User: The target is the ATP-dependent Clp protease adapter protein ClpS from Phycisphaerales: MVTAAPRSKTDTRNRTKQPRLWHVILLDDDHHTYEYVIEMMMLVFAHSIERGFEIAETVDSEGRAICLTTHLELAELKREQMTSLGPDPRMEESAGPMTVLLEPADDGDDA

The starting binder is a nanobody: QVQLQESGGGLVQAGGSLRLSCAASGNTSVLYEMGWYRQAPGKEREFVAAILRNGFIVYADSVKGRFTISRDNAKNTVYLQMNSLKPEDTAVYYCASIPRRYWGQGTQVTVSS

In silico complex, binder last:
């Protein structure tokens, strides 16, 4: 018999049909430079300069880019790290962080 | 409003060199970063080189070691020095702001074998 333990932060039933991986997605906006995106990719993801530029190009051309695909807990941490970078100091009109989404990975046949 | 104008294209033999210029005019204060792109017939436009506001430079792998991007801020002009040209470099070359909001009209580069 389970007695009144404080509520656990997890429900073990959450594993059924849960996405295995999540995309960490960076959305375009007009208030951040490529340099800001490249620095974010290097600081948060340890991506190379070249990879950071590729991601900035994808964000600019397609409106969004996948920065990392990983398990939900790490994806959530990465989103927090990305949003903690705040506004781009290179642009006066930048008032806050870029928008970051988490989406279930859709790279297999079950998508 | 910003206008970008490329110049310096032309016909050159393989192994030769060309220097492209991109002059910016108008409200250039909105230009933070600049780059070069190219498009060969029947192919998608592809990245060539970029120079960022802090002087940081990126090249496409296909041109590293052969092409050099530079900038003269006093003239609002970005340059692309193209050395050791190959027939595969044949394309219309475009200057663009970064983000890619403003584009020039392009300059043709043709490399003959």
């Amino acid at each position: 018999m389970v007695t009144a333990a404080p509520r656990s932060k997890t429900d073990t039933r959450n594993r059924t049909k849960q996405p295995r991986l999540w995309h960490v997605i960076l959305l375009d906006d007009d208030h951040h430079t490529y340099e800001y995106v490249i620095e974010m990719m290097m600081l948060v993801f340890a991506h190379s300069i070249e990879r950071g530029f590729e991601i900035a190009e994808t964000v600019d051309s397609e409106g969004r880019a996948i920065c990392l695909t990983t398990h939900l807990e790490l994806a959530e941490l990465k989103r927090e790290q990305m949003t903690s970078l705040g506004p781009d100091p290179r642009m006066e009109e930048s008032a806050g962080p870029m928008t970051v989404l988490l989406e279930p990975a859709d790279d297999g046949d079950d998508a | 409003q910003v206008q970008l104008q490329e110049s310096g294209g032309g016909l050159v033999q393989a192994g030769g060199s060309l220097r492209l210029s991109c002059a910016a005019s108008g409200n250039t204060s909105v230009l933070y970063e600049m780059g070069w792109y190219r498009q060969a017939p029947g192919k998608e436009r592809e990245f060539v080189a970029a120079i960022l506001r802090n002087g940081f430079i990126v090249y496409a792998d296909s041109v590293k070691g052969r092409f050099t991007i530079s900038r003269d801020n006093a003239k609002n002009t970005v340059y692309l020095q193209m050395n050791s040209l190959k027939p595969e470099d044949t394309a219309v070359y475009y200057c663009a702001s970064i983000p890619r909001r403003y584009w020039g009209q392009g300059t043709q580069v043709t490399v003959s074998s």

Where does it sit?

Reply: On a helical surface, where target Y34, I38, I49 and F53 offer hydrophobic packing among the acidic E35, E39, E50, E57 and D60. All three CDR loops and some framework residues make contact. Every structure and outcome here is computed rather than measured. Numbering is sequential along each chain, with no antibody scheme.

User: What's E33M likely to do to binding?

Reply: Likely diminish it. In CDR1, E33 rests against target Y34 and hydrogen-bonds to the backbone of Y34 and E35. Methionine's side chain cannot replace those bonds, which may matter, but the variant has no reliable placement.

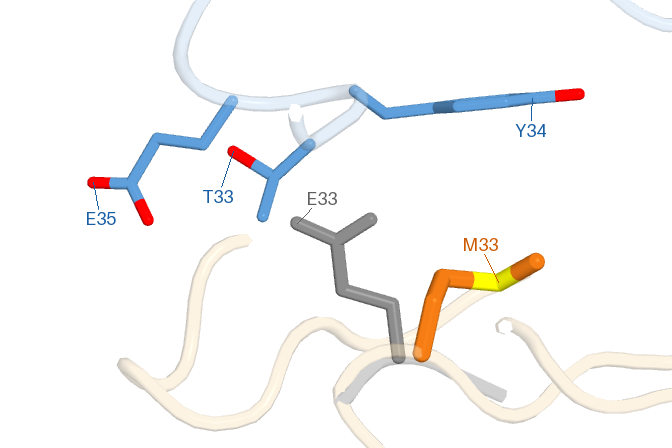
E33M overlaid on the earlier pose, with the old side chain gray, the new one orange, and target T33, Y34 and E35 blue. Here and below, any dashes link polar atoms that lie close in one sampled model; the text follows the consensus of the predictions, so the two can differ.

User: Does Y32I retain, exceed or fall short of the starting design's binding?

Reply: It is predicted to fall short. Y32 in CDR1 lies against target M91, where its broad ring may fit better than a branched side chain. The variant's own position is uncertain.

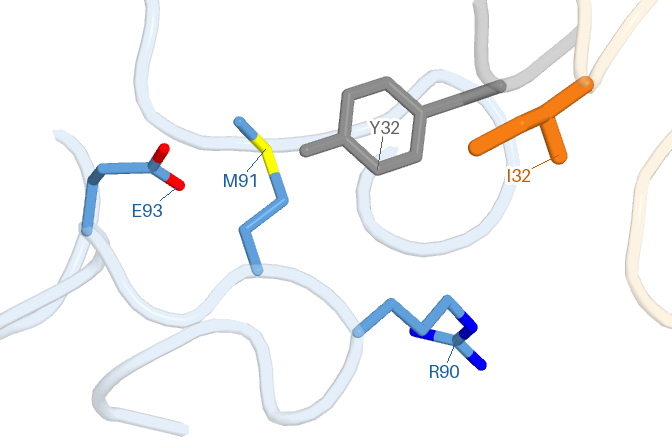
Y32I beside target R90, M91 and E93.

User: Tag L52Y/R100K as better, worse or a tie.

Reply: Worse, by prediction. L52 in CDR2 grazes target I38, while R100 in CDR3 forms salt bridges with target E57 and D60. Lysine keeps the charge but may span two acids less well. With no dependable pose, either change could be responsible.

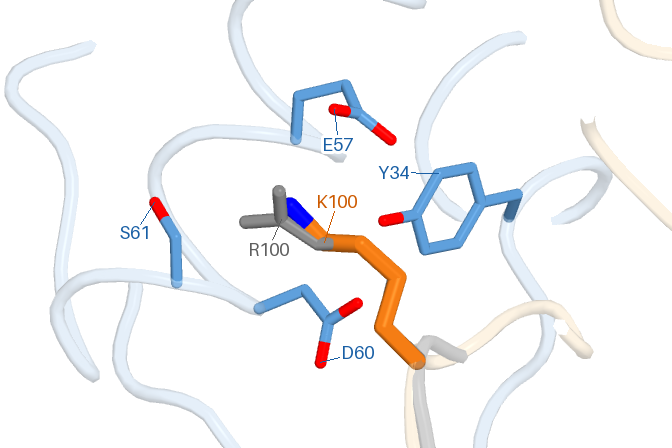
R100K overlaid on the earlier pose, near target Y34, E57, D60 and S61.

User: Is R53G/I98S expected to increase affinity?

Reply: No, a decrease is expected. R53 in CDR2 hydrogen-bonds to the backbone of target R90, and I98 in CDR3 packs against target Y34. Losing either side chain could hurt, though the variant cannot be placed reliably.

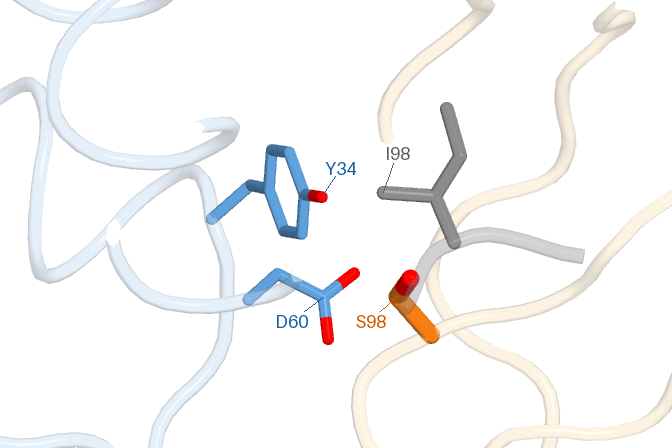
I98S with target Y34 and D60.

User: Does F56M outperform the starting design?

Reply: Yes, it is predicted to, and it becomes the running best. In CDR2, F56 packs against target I49, whereas methionine reaches both I38 and I49. Binder L52 also settles against target E35. A flexible hydrophobic chain probably follows this surface better than a rigid ring.

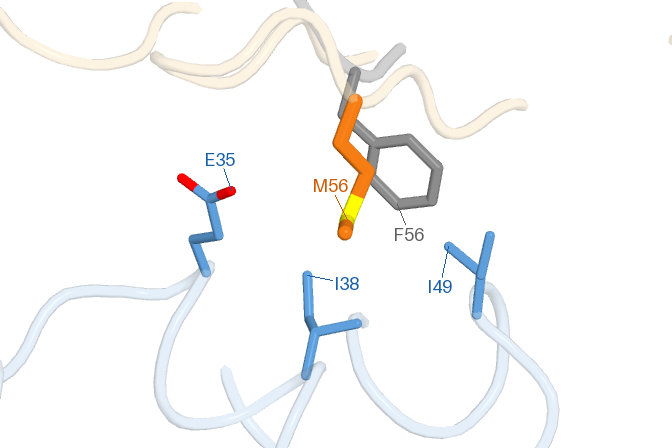
F56M among target E35, I38 and I49.

User: How would binding shift if the binder took on Y32R/N54S?

Reply: It would probably strengthen greatly, and both changes carry forward. In the running best, N54 in CDR2 only leans on target E35; serine hydrogen-bonds to it through both backbone and side chain. Binder M56 also gains contact with that glutamate, and binder R101 forms a salt bridge with target D60. Position 32 has no stable contact before or after, so serine looks the likelier cause, though this trial does not isolate it.

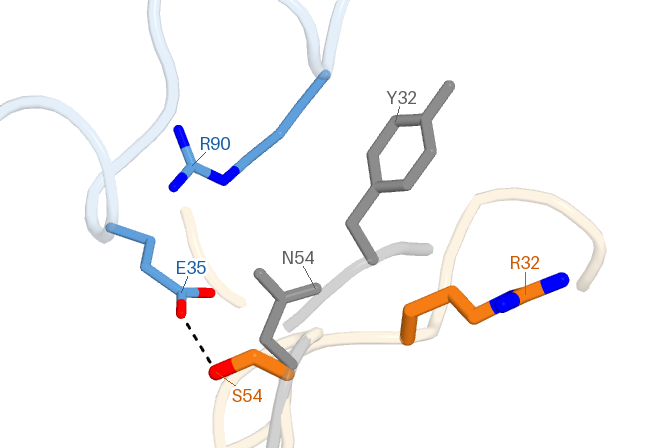
Y32R/N54S with target E35 and R90.

User: What's L52A/R53F likely to do to binding?

Reply: Likely diminish it. Alanine only brushes target E35, where leucine packs, and phenylalanine loses arginine's faint contact with that residue. Binder S54 also loses its backbone bond there. Binder E33 regains bonds to the target backbone, apparently too little to offset a looser CDR2.

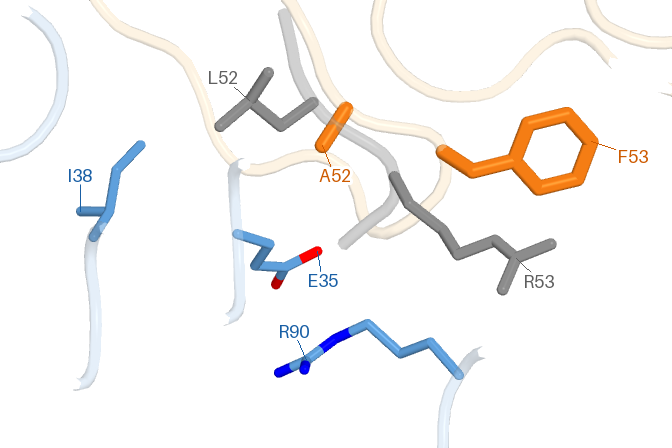
L52A/R53F near target E35, I38 and R90.

User: Does S54N/M56F retain, exceed or fall short of the running best's binding?

Reply: It is predicted to fall far short. Restoring asparagine removes both hydrogen bonds to target E35, and phenylalanine keeps target I49 but gives up E35 and I38. This suggests that the small polar and flexible hydrophobic residues in CDR2 together provide much of the fit.

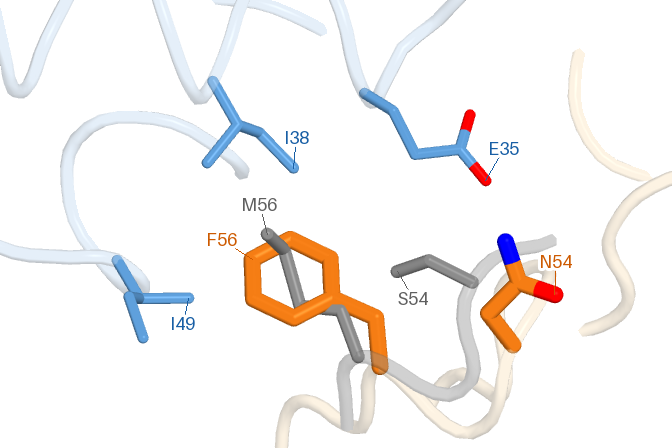
S54N/M56F with target E35, I38 and I49.

User: Better, worse or a tie for A50S/L52Y?

Reply: Much worse in the prediction, with no trustworthy pose. In CDR2, A50 sits against target F53 and L52 against target E35. A hydroxyl may be unwelcome beside the aromatic ring, or tyrosine may crowd the loop. Both trials containing L52Y fare worse, but neither tests it alone.

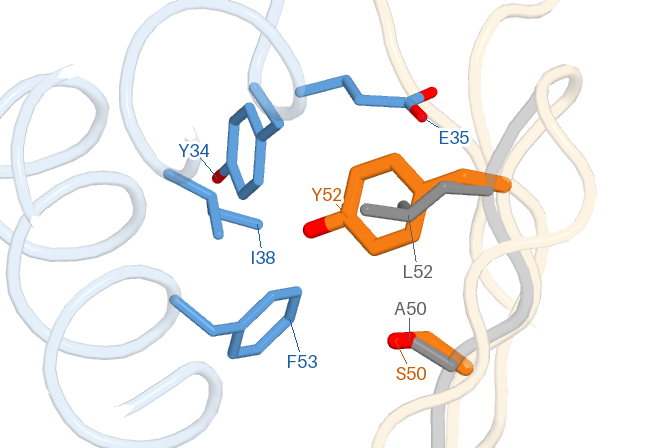
A50S/L52Y overlaid on the earlier pose, with target Y34, E35, I38 and F53.

User: Is E33K/R53E expected to increase affinity?

Reply: Yes, an increase is expected, making this the running best. Binder E33, by now without its hydrogen bonds, sits near the like charge of target E35. Lysine plausibly relieves that repulsion, and it packs against target Y34. Binder E53 bonds to target E35 through its backbone, so its charge need not be the benefit. Binder M56 reaches target E39, and at target E50 a backbone bond from binder D61 replaces a salt bridge from binder K64. Neither change can take sole credit.

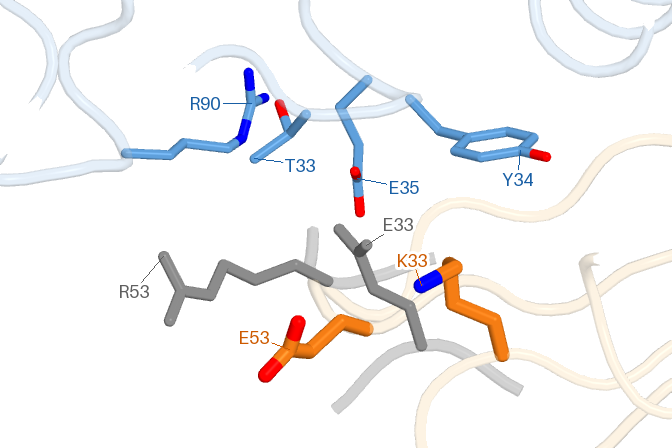
E33K/R53E with target T33, Y34, E35 and R90.

User: Does I98F/P99R outperform the running best?

Reply: No, it is predicted to underperform badly. In CDR3, phenylalanine keeps isoleucine's contacts with target Y34 and F53, and arginine adds salt bridges to target D28 and D60, where proline makes little contact. Yet binder K33 loses target Y34, and binder M56 loses target E39. The extra bulk may shift the binder, although the contacts alone do not explain so large a drop.

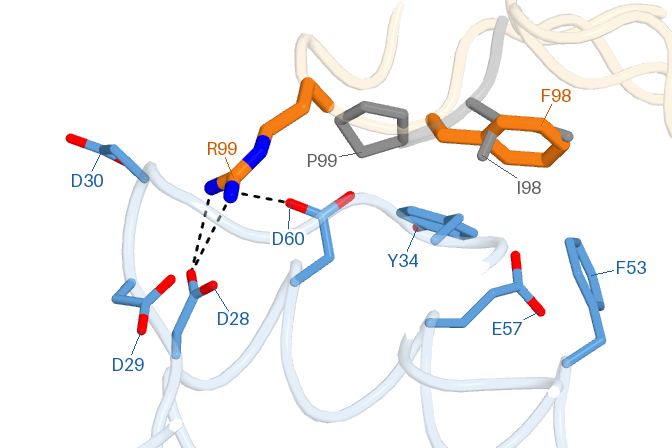
I98F/P99R near target D28, Y34, F53 and D60.

User: How would binding shift with I98V/P99G?

Reply: It would probably strengthen, and both changes are kept. Valine still packs against target Y34 and F53, while glycine, like proline, only skims the surface. The contacts hardly differ, so the reason is unclear; a smaller, more flexible CDR3 might settle with less strain.

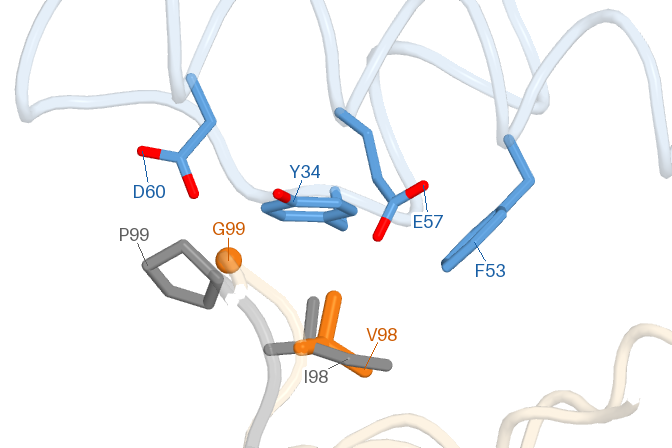
I98V/P99G with target Y34, F53, E57 and D60.

User: What's L31F/R101K likely to do to binding?

Reply: Likely nothing, so the running best stands. At this stage, neither position 31 in CDR1 nor 101 in CDR3 holds a lasting contact, with the old side chains or the new. That probably explains the tolerance.

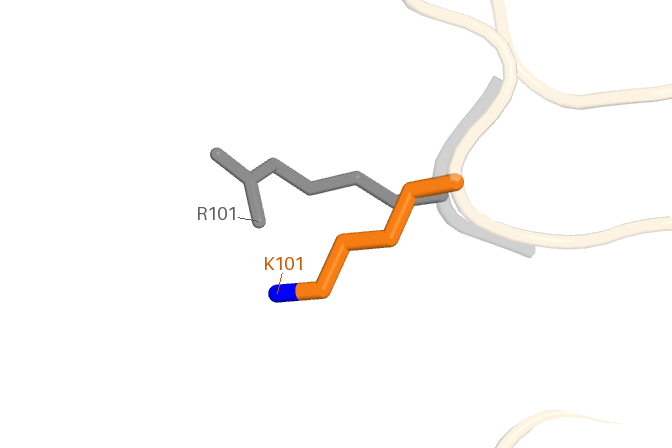
R101K, with no target residue close enough to draw.

User: Does S54P/V58Y retain, exceed or fall short of the running best's binding?

Reply: It falls far short in the prediction. Proline has neither serine's hydroxyl nor its backbone NH, and both bonds to target E35 disappear. Also in CDR2, tyrosine keeps valine's contacts with target I49 and F53 and adds I38, while binder M56 loses target I38 and E39. Both the missing bonds and crowding by the ring could contribute.

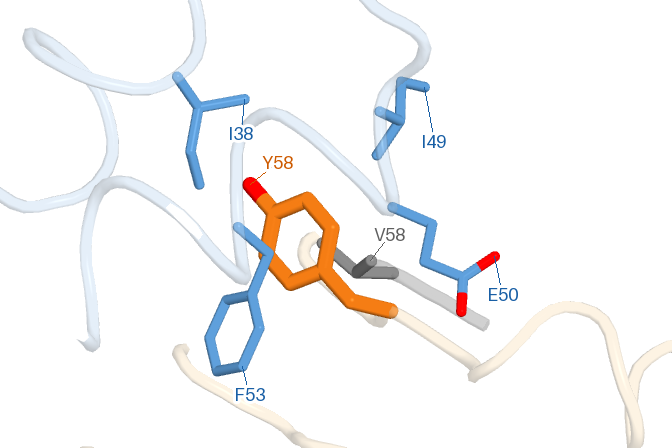
V58Y among target I38, I49, E50 and F53.

User: Tag V58Y/R100Y as better, worse or a tie.

Reply: Far worse, as modelled. Tyrosine cannot replace the salt bridge from binder R100 to target E57, and a large ring again replaces the compact valine facing target I49 and F53. No convincing pose emerges. V58Y now appears in two large losses, which makes it suspect without isolating it.

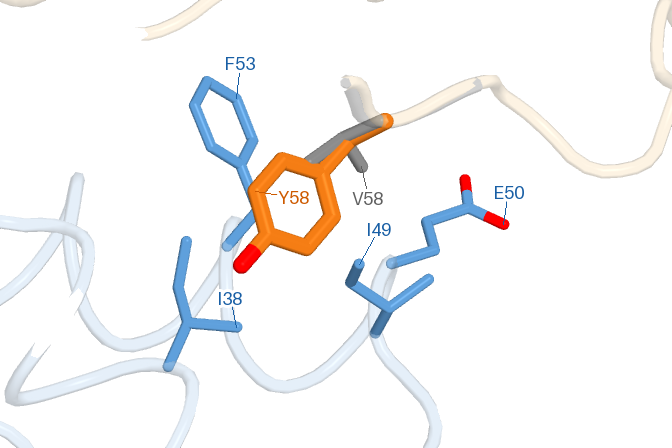
V58Y overlaid on the earlier pose, with target I38, I49, E50 and F53.

User: Is L52V/Y59K expected to increase affinity?

Reply: No, a decrease is expected. In CDR2, valine keeps leucine's contact with target E35 and adds Y34, while position 59 only grazes target E50 either way. Binder G99 even gains a backbone bond to target E57, so the contacts do not explain this result.

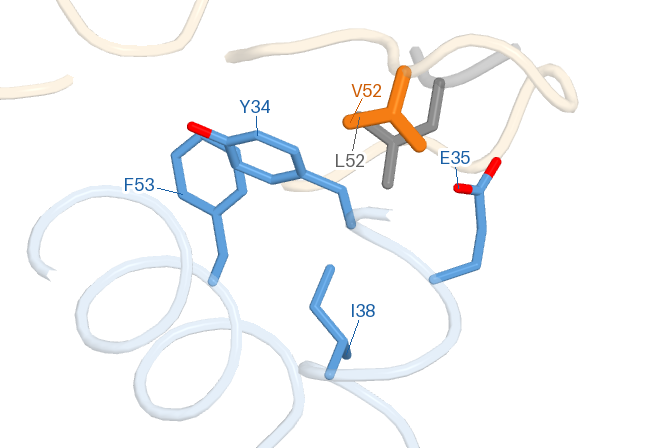
L52V near target Y34, E35, I38 and F53.

User: Which design is best overall?

Reply: The one carrying Y32R/E33K/R53E/N54S/F56M/I98V/P99G. It is predicted to bind far better than the start, with a confidently modelled interface.

Its sequence is: QVQLQESGGGLVQAGGSLRLSCAASGNTSVLRKMGWYRQAPGKEREFVAAILESGMIVYADSVKGRFTISRDNAKNTVYLQMNSLKPEDTAVYYCASVGRRYWGQGTQVTVSS

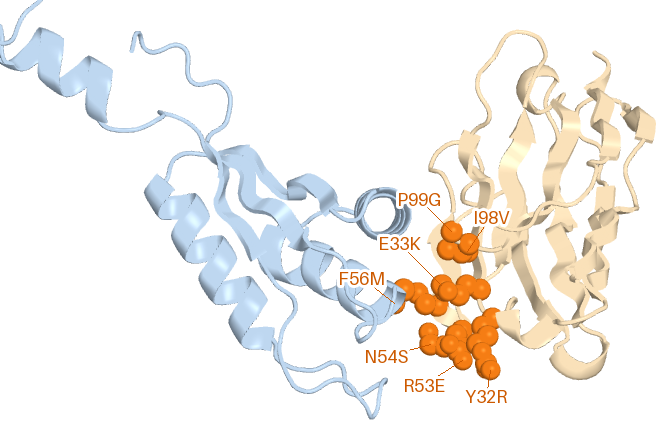
The whole final complex, with the target pale blue, the binder pale orange, and side chains that differ from the start as orange spheres.

User: What does this target want from a binder?

Reply: The predictions favor a CDR2 fitted closely around target E35, with leucine at 52, a backbone bond from 53, and a small hydrogen-bonding serine at 54. Flexible methionine at 56 extends the contact to target I38, E39 and I49.

Target F53 is covered by binder F47 and the compact A50, V58 and V98. Target Y34 meets binder V98 and K33, the latter favored together with binder E53. Target E57 takes a hydrogen bond from binder Y37 and a salt bridge from binder R100.

The predictions disfavor variants that put aromatic rings at binder positions 52, 56, 58 or 98, shorten L52, or replace S54 or R100. Most of that evidence comes from paired changes, so the individual preferences remain inferences.